# Fitting a minibinder to a TrmB-family protein

The starting design is a 63-residue minibinder that lays two helices against its target, a bacterial protein annotated as containing a transcription regulator TrmB N-terminal domain.

Target sequence: MAEISENLLKTLGLNAMQAQVYVAALELGEATMQALARKSGVNRSTIYTFIDELKARGFILEGRKHKRNVYSAAHPEALVEMQQSKVAELQRLLPELMAINNKSDKKPRVTFYEGFSGVEEVYNDQLREKKEILAYEDLEALLGELPERMSYWFPAERAKRDILIRSISRDVPLAREFSKRNRGLLRETKFITAPKFKTDINIYGDKVALIDLQASSPFAVIIENHNLAETMRTVWKQLWDKLGPVVG

Starting binder: MKRTVRITSDSDPEDRARAKYLEDLLNSVLASATSETNERELFRLVESMAEPLRQAGFTVELR

The predicted pose of the binder on its target:
């Protein structure tokens, strides 16, 4: 029991003594430092050297009862939520860390996204980037394959954040009908006669997103590279300028 | 077994340089695949760029 708990808690960054103290607090519910030391087998003075760290990291809660400090363990479900939050925060920091790393930008940064949740994360990245999006879209595939949230909510949320999209869209009746909403969605569209697209392509900031809408298991990539994004933007604009009038 | 793309342009030197840059970059993307499944899906995604590039005047060959 303690061995399993110790190993699992080490994946969360606790050393052996810290894990023992957390488990002791779980077993005791609410405990004085003296009770924690007895139950955990860790010297009271040693616990004092790291108890503030455990509190700051969210493993231990300190309260006060009858003029004495008492300690309790964060609920195990809260530990799961804490790890999910750390992953999300690291994902938000990732562009900044990659900027530090980008001094030798000979290779593109390629991030793979699987499933509908992966595709949703690509759209969330576009919302965080807050840059104009230049797109190649097949709305017949997009509106037919994506969950309602992505096909309904995302365009509205993008527009609410003042993120303009300019779309080179395959000319099909569904896309023409959708384009009637363009003004309310900060959207500009030009149509192209072309075979069914297998992939939507979005260019924003220093990124190119490729989203496979034809697969039974959706798959996408974000390729981050300044020169790729600029080149693809130039190619997109050359085609846009040759196409007919903006519709909306 | 890795698939590749060739991108060329017959127009001015700037477009030829762009074509070469795109070719090298996309082949680097294809080489980044870590499994056979990801390789197939990634190639299909890169293949989808062919028609937009052709519409813009590039010649695109998929191998």
């Amino acid at each position: 029991m303690a061995e399993i708990s110790e190993n699992l808690l080490k994946t969360l960054g606790l050393n052996a003594m810290q894990a023992q103290v957390y488990v002791a607090a779980l077993e005791l519910g609410e405990a004085t430092m003296q009770a924690l030391a007895r139950k955990s087998g860790v010297n009271r003075s040693t616990i004092y050297t790291f108890i503030d760290e455990l509190k700051a990291r969210g493993f231990i809660l300190e309260g006060r009862k009858h003029k004495r400090n008492v300690y309790s363990a964060a609920h195990p479900e809260a530990l799961v939520e804490m790890q999910q939050s750390k992953v999300a925060e690291l994902q938000r920091l990732l562009p900044e860390l990659m900027a530090i790393n980008n001094k030798s930008d000979k290779k593109p940064r390629v991030t793979f996204y699987e499933g509908f949740s992966g595709v949703e994360e690509v759209y969330n990245d576009q919302l965080r980037e807050k840059k104009e999006i230049l797109a190649y879209e097949d709305l017949e595939a997009l509106l037919g394959e994506l969950p309602e949230r992505m096909s309904y909510w995302f365009p509205a949320e993008r527009a609410k954040r003042d993120i303009l999209i300019r779309s080179i869209s395959r000319d099909v009746p569904l896309a023409r009908e959708f384009s009637k909403r363009n003004r309310g969605l900060l959207r500009e569209t030009k149509f192209i006669t072309a075979p069914k697209f297998k992939t939507d392509i979005n260019i924003y900031g220093d990124k190119v997103a490729l989203i496979d809408l034809q697969a039974s298991s959706p798959f996408a990539v974000i390729i981050e590279n300044h020169n790729l994004a600029e080149t693809m933007r130039t190619v997109w604009k050359q085609l846009w300028d040759k196409l007919g009038p903006v519709v909306g | 077994m890795k698939r590749t793309v060739r991108i060329t342009s017959d127009s001015d030197p700037e477009d030829r340089a762009r074509a070469k840059y795109l070719e090298d970059l996309l082949n680097s993307v294809l080489a980044s695949a870590t499994s056979e499944t990801n390789e197939r899906e990634l190639f299909r995604l890169v293949e989808s760029m062919a028609e937009p590039l052709r519409q813009a005047g590039f010649t695109v060959e998929l191998r």

The binder's first helix runs along the target's helical Asn227, Leu228 and Thr231. Its second crosses the target's strands, placing Leu42, Leu45 and Met49 on a largely hydrophobic surface. All structures and binding effects here are computed, and none has been tested by experiment. Each variant is built from and compared with the current lead, initially the starting design.

## Leu42→Val

Problem: What happens when this leucine in the binder's second helix becomes a shorter, branched residue?

Solution: The substitution is predicted to weaken binding. Leu42 rests against the target's Phe112 and Val221, while the variant cannot be placed reliably. Valine may fall short of that patch, and it also suits helices less well. Leucine stays.

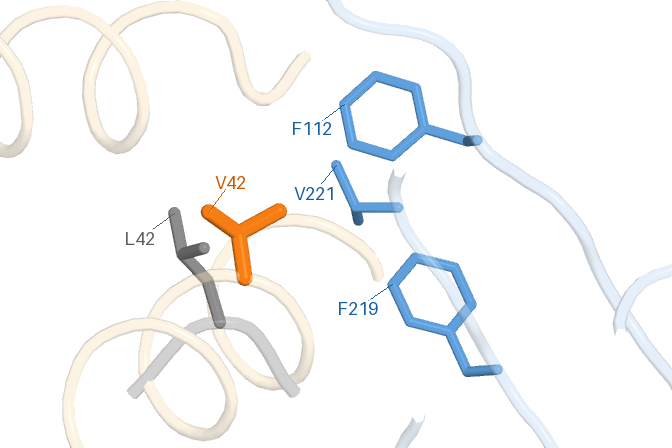
Leu42→Val near target Phe112, Phe219 and Val221, with the old side chain gray, the new one orange and target residues blue. Only one of the repeated predictions is pictured each time, with dashes for its possible hydrogen bonds; the description keeps to bonds found in a majority of the models.

## Leu22→Ala + Leu25→Lys

Problem: How does the first helix fare when one leucine shrinks and another becomes charged?

Solution: Predicted binding is essentially unchanged. Ala22 only grazes the target's Thr231, which leucine contacted, and the binder's Arg18 loses Thr231 too. Lys25 keeps leucine's contact with target Leu228, adding a hydrogen bond to Asn102 and a salt bridge to Asp105. Gains may offset losses, and neither substitution is kept.

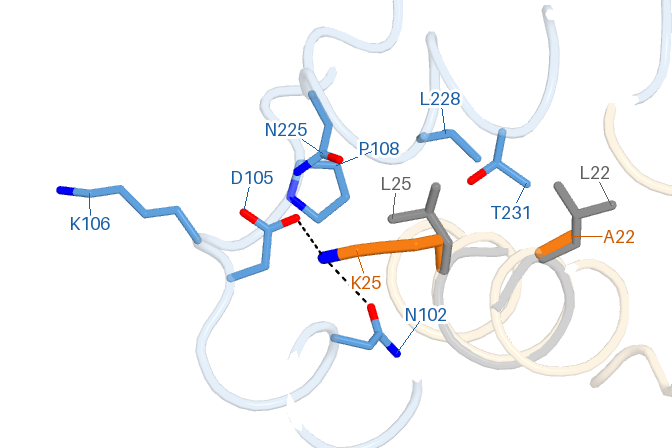
Leu22→Ala + Leu25→Lys near target Asn102, Asp105, Leu228 and Thr231, with the old binder laid onto the new pose.

## Tyr21→Phe

Problem: Does it matter if this first-helix ring loses its hydroxyl?

Solution: The change is predicted to weaken binding greatly. Tyr21 lies against the target's Asn227, but the variant has no dependable pose. An entirely nonpolar ring may sit poorly beside that polar residue, although the contacts do not explain so large a drop. Tyrosine remains for now.

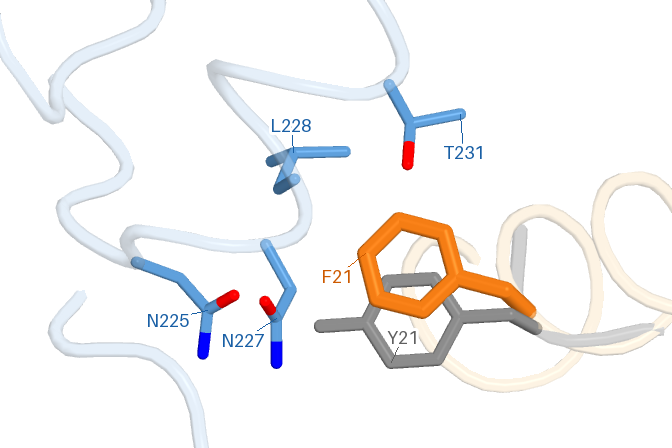
Tyr21→Phe laid onto the earlier pose, near target Asn225, Asn227, Leu228 and Thr231.

## Leu45→Tyr + Leu53→Trp

Problem: What follows from putting two aromatics into the second helix?

Solution: Together they are predicted to weaken binding. Leu45 nestles among the target's Thr199, Leu210, Asp212, Phe219, Ala220 and Val221, and Leu53 meets Val235. The variant's placement is uncertain. Crowding around the enclosed position 45 is plausible, but either substitution could be responsible, and both are dropped.

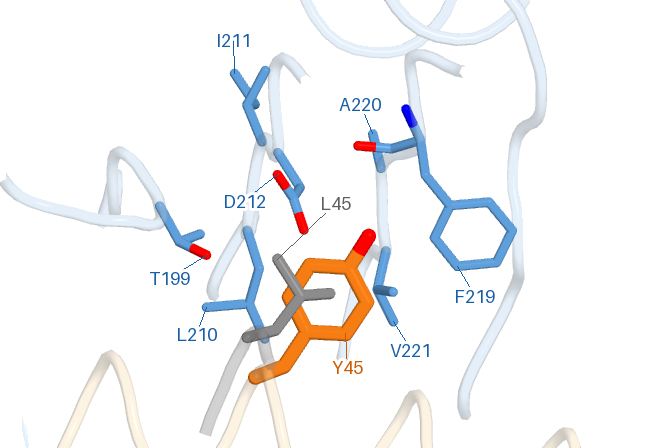
Leu45→Tyr among target Thr199, Leu210, Asp212, Phe219 and Val221.

## Leu22→Met + Pro52→Glu

Problem: How does a flexible methionine in the first helix combine with an acid in the second?

Solution: The pair is predicted to weaken binding sharply, leaving no trustworthy pose. In the current lead, Leu22 meets the target's Thr231 and Pro52 meets its Tyr136. Glutamate could be costly to bury beside that ring, and replacing proline may reshape the helix. The two effects cannot be separated, and the lead stands.

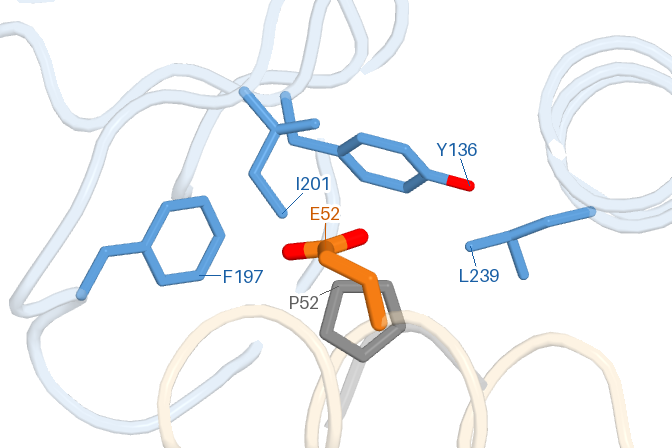
Pro52→Glu laid onto the earlier pose, near target Tyr136, Phe197, Ile201 and Leu239.

## Asn38→Ala

Problem: What does trimming this second-helix asparagine to a methyl group do?

Solution: Alanine is predicted to weaken binding. Asn38 only brushes the target's Phe112, Glu114 and Phe219, yet without it the model cannot settle on a pose. Such light contacts explain little. Asparagine might help shape the start of its helix, and it is retained.

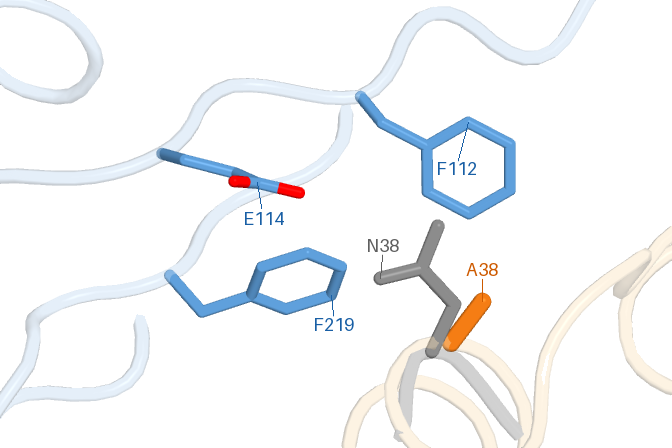
Asn38→Ala laid onto the earlier pose, beside target Phe112, Glu114 and Phe219.

## Asn38→Pro

Problem: And what if the same position takes a rigid proline?

Solution: This is predicted to weaken binding severely, again without a reliable pose. Like alanine, proline removes the amide beside the target's Phe112 and Glu114. It also restricts the backbone, which may account for the larger penalty. Asn38 stays.

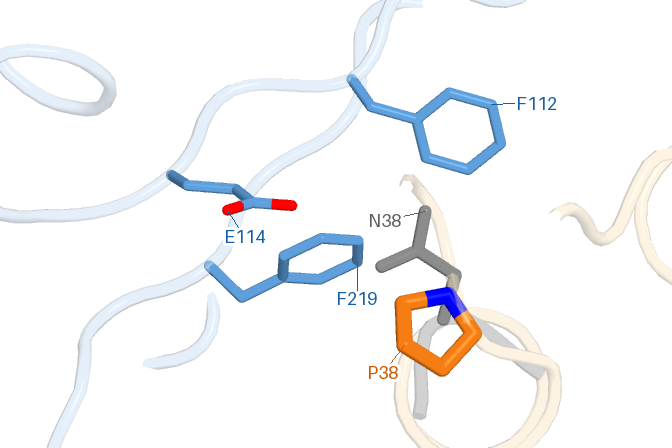
Asn38→Pro laid onto the earlier pose, beside target Phe112, Glu114 and Phe219.

## Leu22→Phe

Problem: How does an aromatic ring compare with this first-helix leucine?

Solution: Phenylalanine is predicted to weaken binding. Leucine sits against the target's Thr231, whereas the variant's position is unresolved. A rigid ring may be too bulky between the two helices, which would fit the earlier tolerance of alanine in a pair. Leucine is kept.

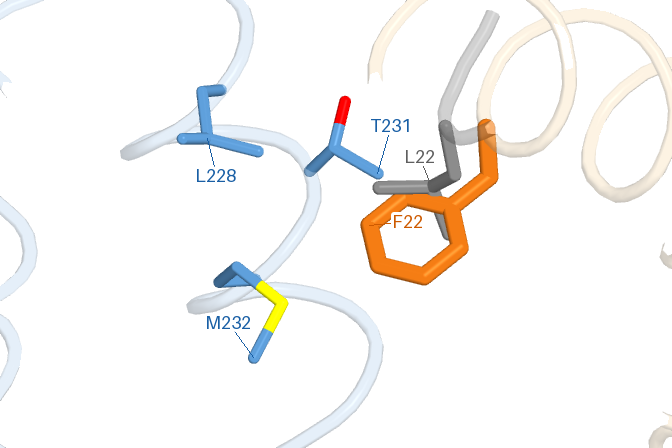
Leu22→Phe facing target Leu228, Thr231 and Met232.

## Ser28→Glu + Ser48→Lys

Problem: What happens when a serine in each helix becomes long and charged?

Solution: The combination is predicted to strengthen binding greatly. Ser28 only skims the target's Lys107 and Pro108, while Glu28 settles against Pro108. Lys48 gives up serine's hydrogen bond to target Thr199 but still lies against it, and now hydrogen-bonds to Gln214 and the Phe197 backbone. Longer reach probably helps, though neither substitution can take sole credit. This variant becomes the current lead.

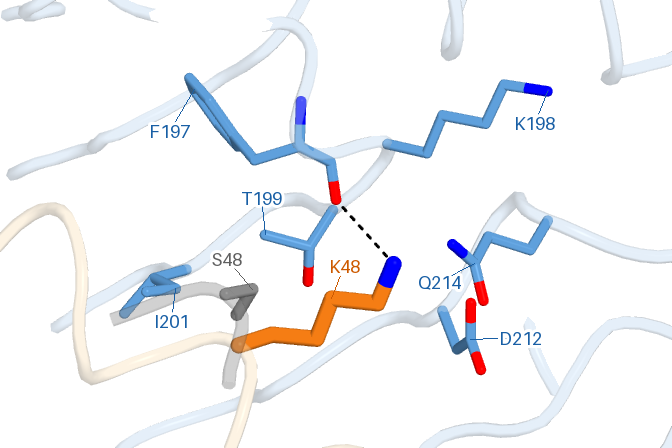
Ser48→Lys near target Phe197, Thr199, Asp212 and Gln214.

## Glu41→Asp

Problem: Does shortening this second-helix acid make a difference?

Solution: The model predicts no appreciable change in binding. Glu41 contacts the target's Phe219 while lying close to the like-charged Asp212. Aspartate keeps the Phe219 contact and escapes that proximity. Perhaps the repulsion is minor, or aspartate's poorer helix preference cancels the relief. Glu41 remains.

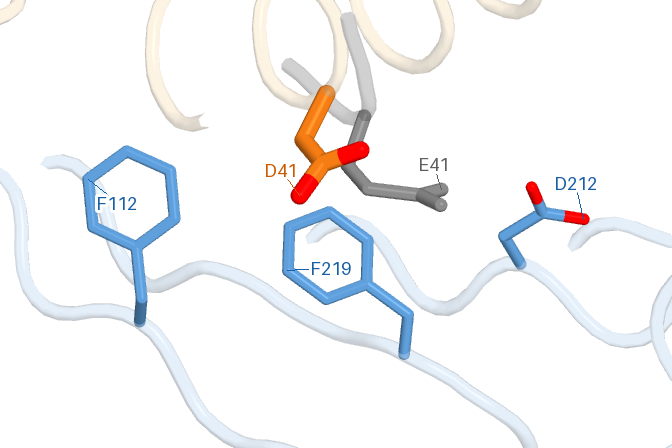
Glu41→Asp near target Phe112, Asp212 and Phe219.

## Leu22→Met + Lys48→Leu

Problem: How does methionine at position 22 fare alongside a nonpolar residue at 48?

Solution: These substitutions are predicted to weaken binding. Met22 touches the target's Thr231 and Met232, just as leucine does in the current lead. Leu48 lies against target Thr199 and Asp212 but cannot make lysine's hydrogen bonds to Gln214 and the Phe197 backbone. That loss is the likelier cause, although methionine may contribute. Neither is adopted.

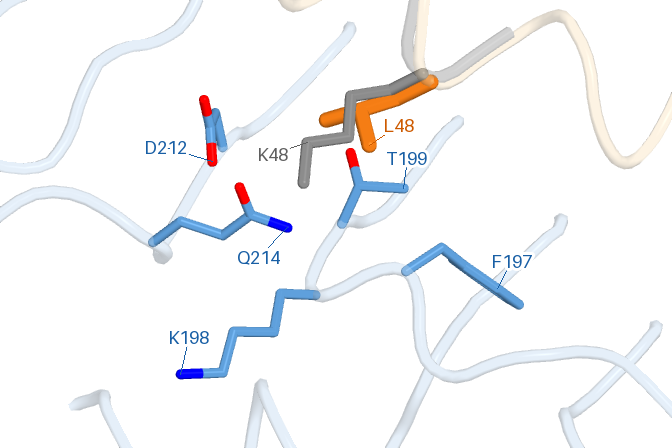
Lys48→Leu near target Phe197, Thr199, Asp212 and Gln214.

## Thr37→Arg

Problem: What does a long, positive side chain do early in the second helix?

Solution: Arginine is predicted to strengthen binding. Thr37 has no steady target contact, whereas Arg37 forms a salt bridge with the target's Glu114, a likely source of the gain. Elsewhere, binder Leu45 and Met49 pick up target Ile211 and Ile201, respectively. Lys48 shifts its backbone hydrogen bond from target Phe197 to Lys198, and binder Gln55 loses Leu239. Arg37 joins the current lead.

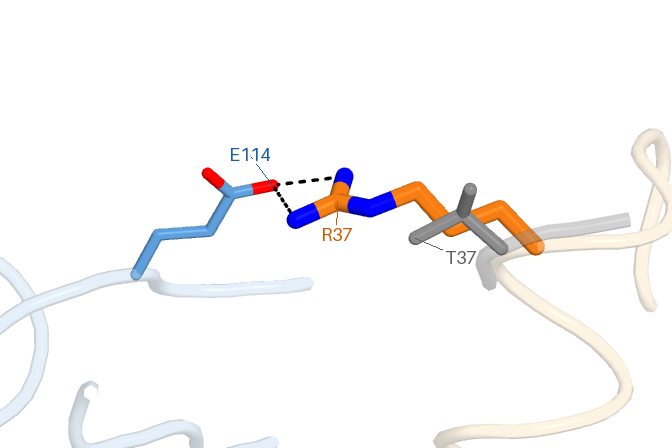
Thr37→Arg beside target Glu114.

## Pro52→Phe

Problem: What comes of exchanging the second helix's proline for a large aromatic?

Solution: Predicted binding stays about level. Pro52 meets the target's Tyr136, Phe197 and Ile201. Phenylalanine loses Phe197 but reaches Met232, Val235, Trp236 and Leu239. Meanwhile, binder Lys48 loses its salt bridge to target Asp212, and Met49 loses Ile201. The added burial may be offset by these disturbed neighbors, and proline stays.

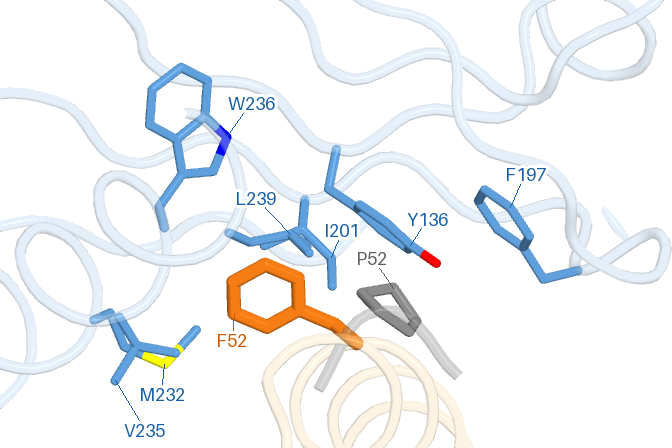
Pro52→Phe among target Tyr136, Phe197, Ile201, Val235 and Trp236.

## Ala56→Val

Problem: How does a little more bulk at the end of the second helix affect binding?

Solution: Valine is predicted to weaken binding. Ala56 touches the target's Leu239, and Val56 adds Val235 and Gln238. However, binder Arg18 loses its hydrogen bond to Gln238, and Leu22 loses target Met232. The branched side chain may nudge the first helix out of place. Alanine is retained.

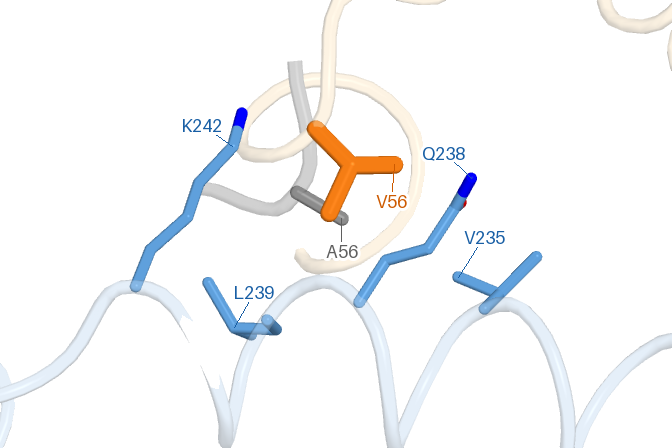
Ala56→Val near target Val235, Gln238, Leu239 and Lys242.

## Tyr21→Val

Problem: What if the first helix's tyrosine becomes small and aliphatic?

Solution: This substitution is predicted to strengthen binding. In the current lead, Tyr21 contacts the target's Met98 and Asn102 and hydrogen-bonds to Asn227. Val21 keeps Met98 and gains Thr231. Binder Glu14 now reaches target Leu94, and Leu25 reaches Pro108 and Asn225, while Glu51 loses Ala194.

Valine lacks a hydroxyl just as phenylalanine does, so that group is not indispensable. A compact residue may let the helix seat more closely, whereas a ring may need a polar tip to be tolerated, though the two variants come from different leads. Val21 is carried forward.

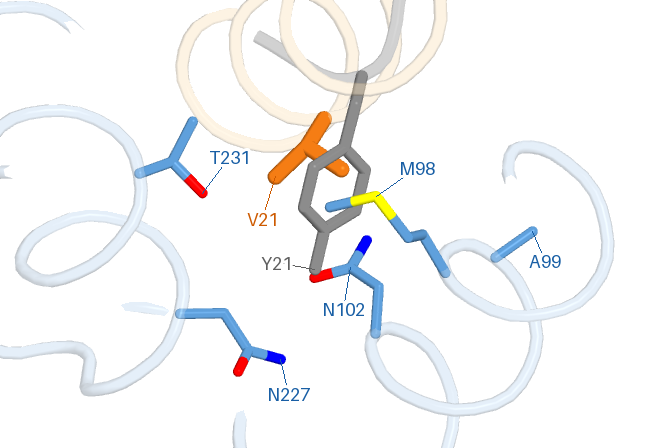
Tyr21→Val near target Met98, Asn102, Asn227 and Thr231.

## What the target wants

The best design overall carries Tyr21→Val + Ser28→Glu + Thr37→Arg + Ser48→Lys. It is predicted to bind much more strongly than the starting design, with a confidently modeled interface.

Final binder: MKRTVRITSDSDPEDRARAKVLEDLLNEVLASATSERNERELFRLVEKMAEPLRQAGFTVELR

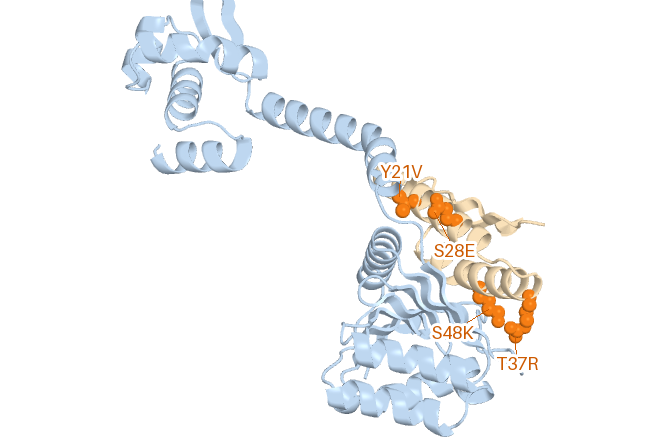
The final complex, with the target pale blue, the binder pale orange and side chains that differ from the start as orange spheres.

The predictions favor a core of medium-sized hydrophobic binder residues. Leu42, Leu45 and Met49 cover the target's strands around Phe112, Leu210 and Val221, while Val21, Leu22 and Leu25 follow its helices near Met98, Leu228 and Thr231.

Around that core, they favor long, charged side chains. Binder Arg37 pairs with target Glu114, Lys48 with Asp212, and Arg18 hydrogen-bonds to Gln238. Glu28 rests on target Pro108, though its benefit is seen only together with Lys48.

The models also favor keeping binder Asn38 and Ala56, and avoiding valine at 42 and phenylalanine at 21 or 22. Aromatics at 45 and 53, glutamate at 52 and leucine at 48 are suspect, but each appears only in a pair. Extra contacts seem to pay off when the rest of the interface stays well seated.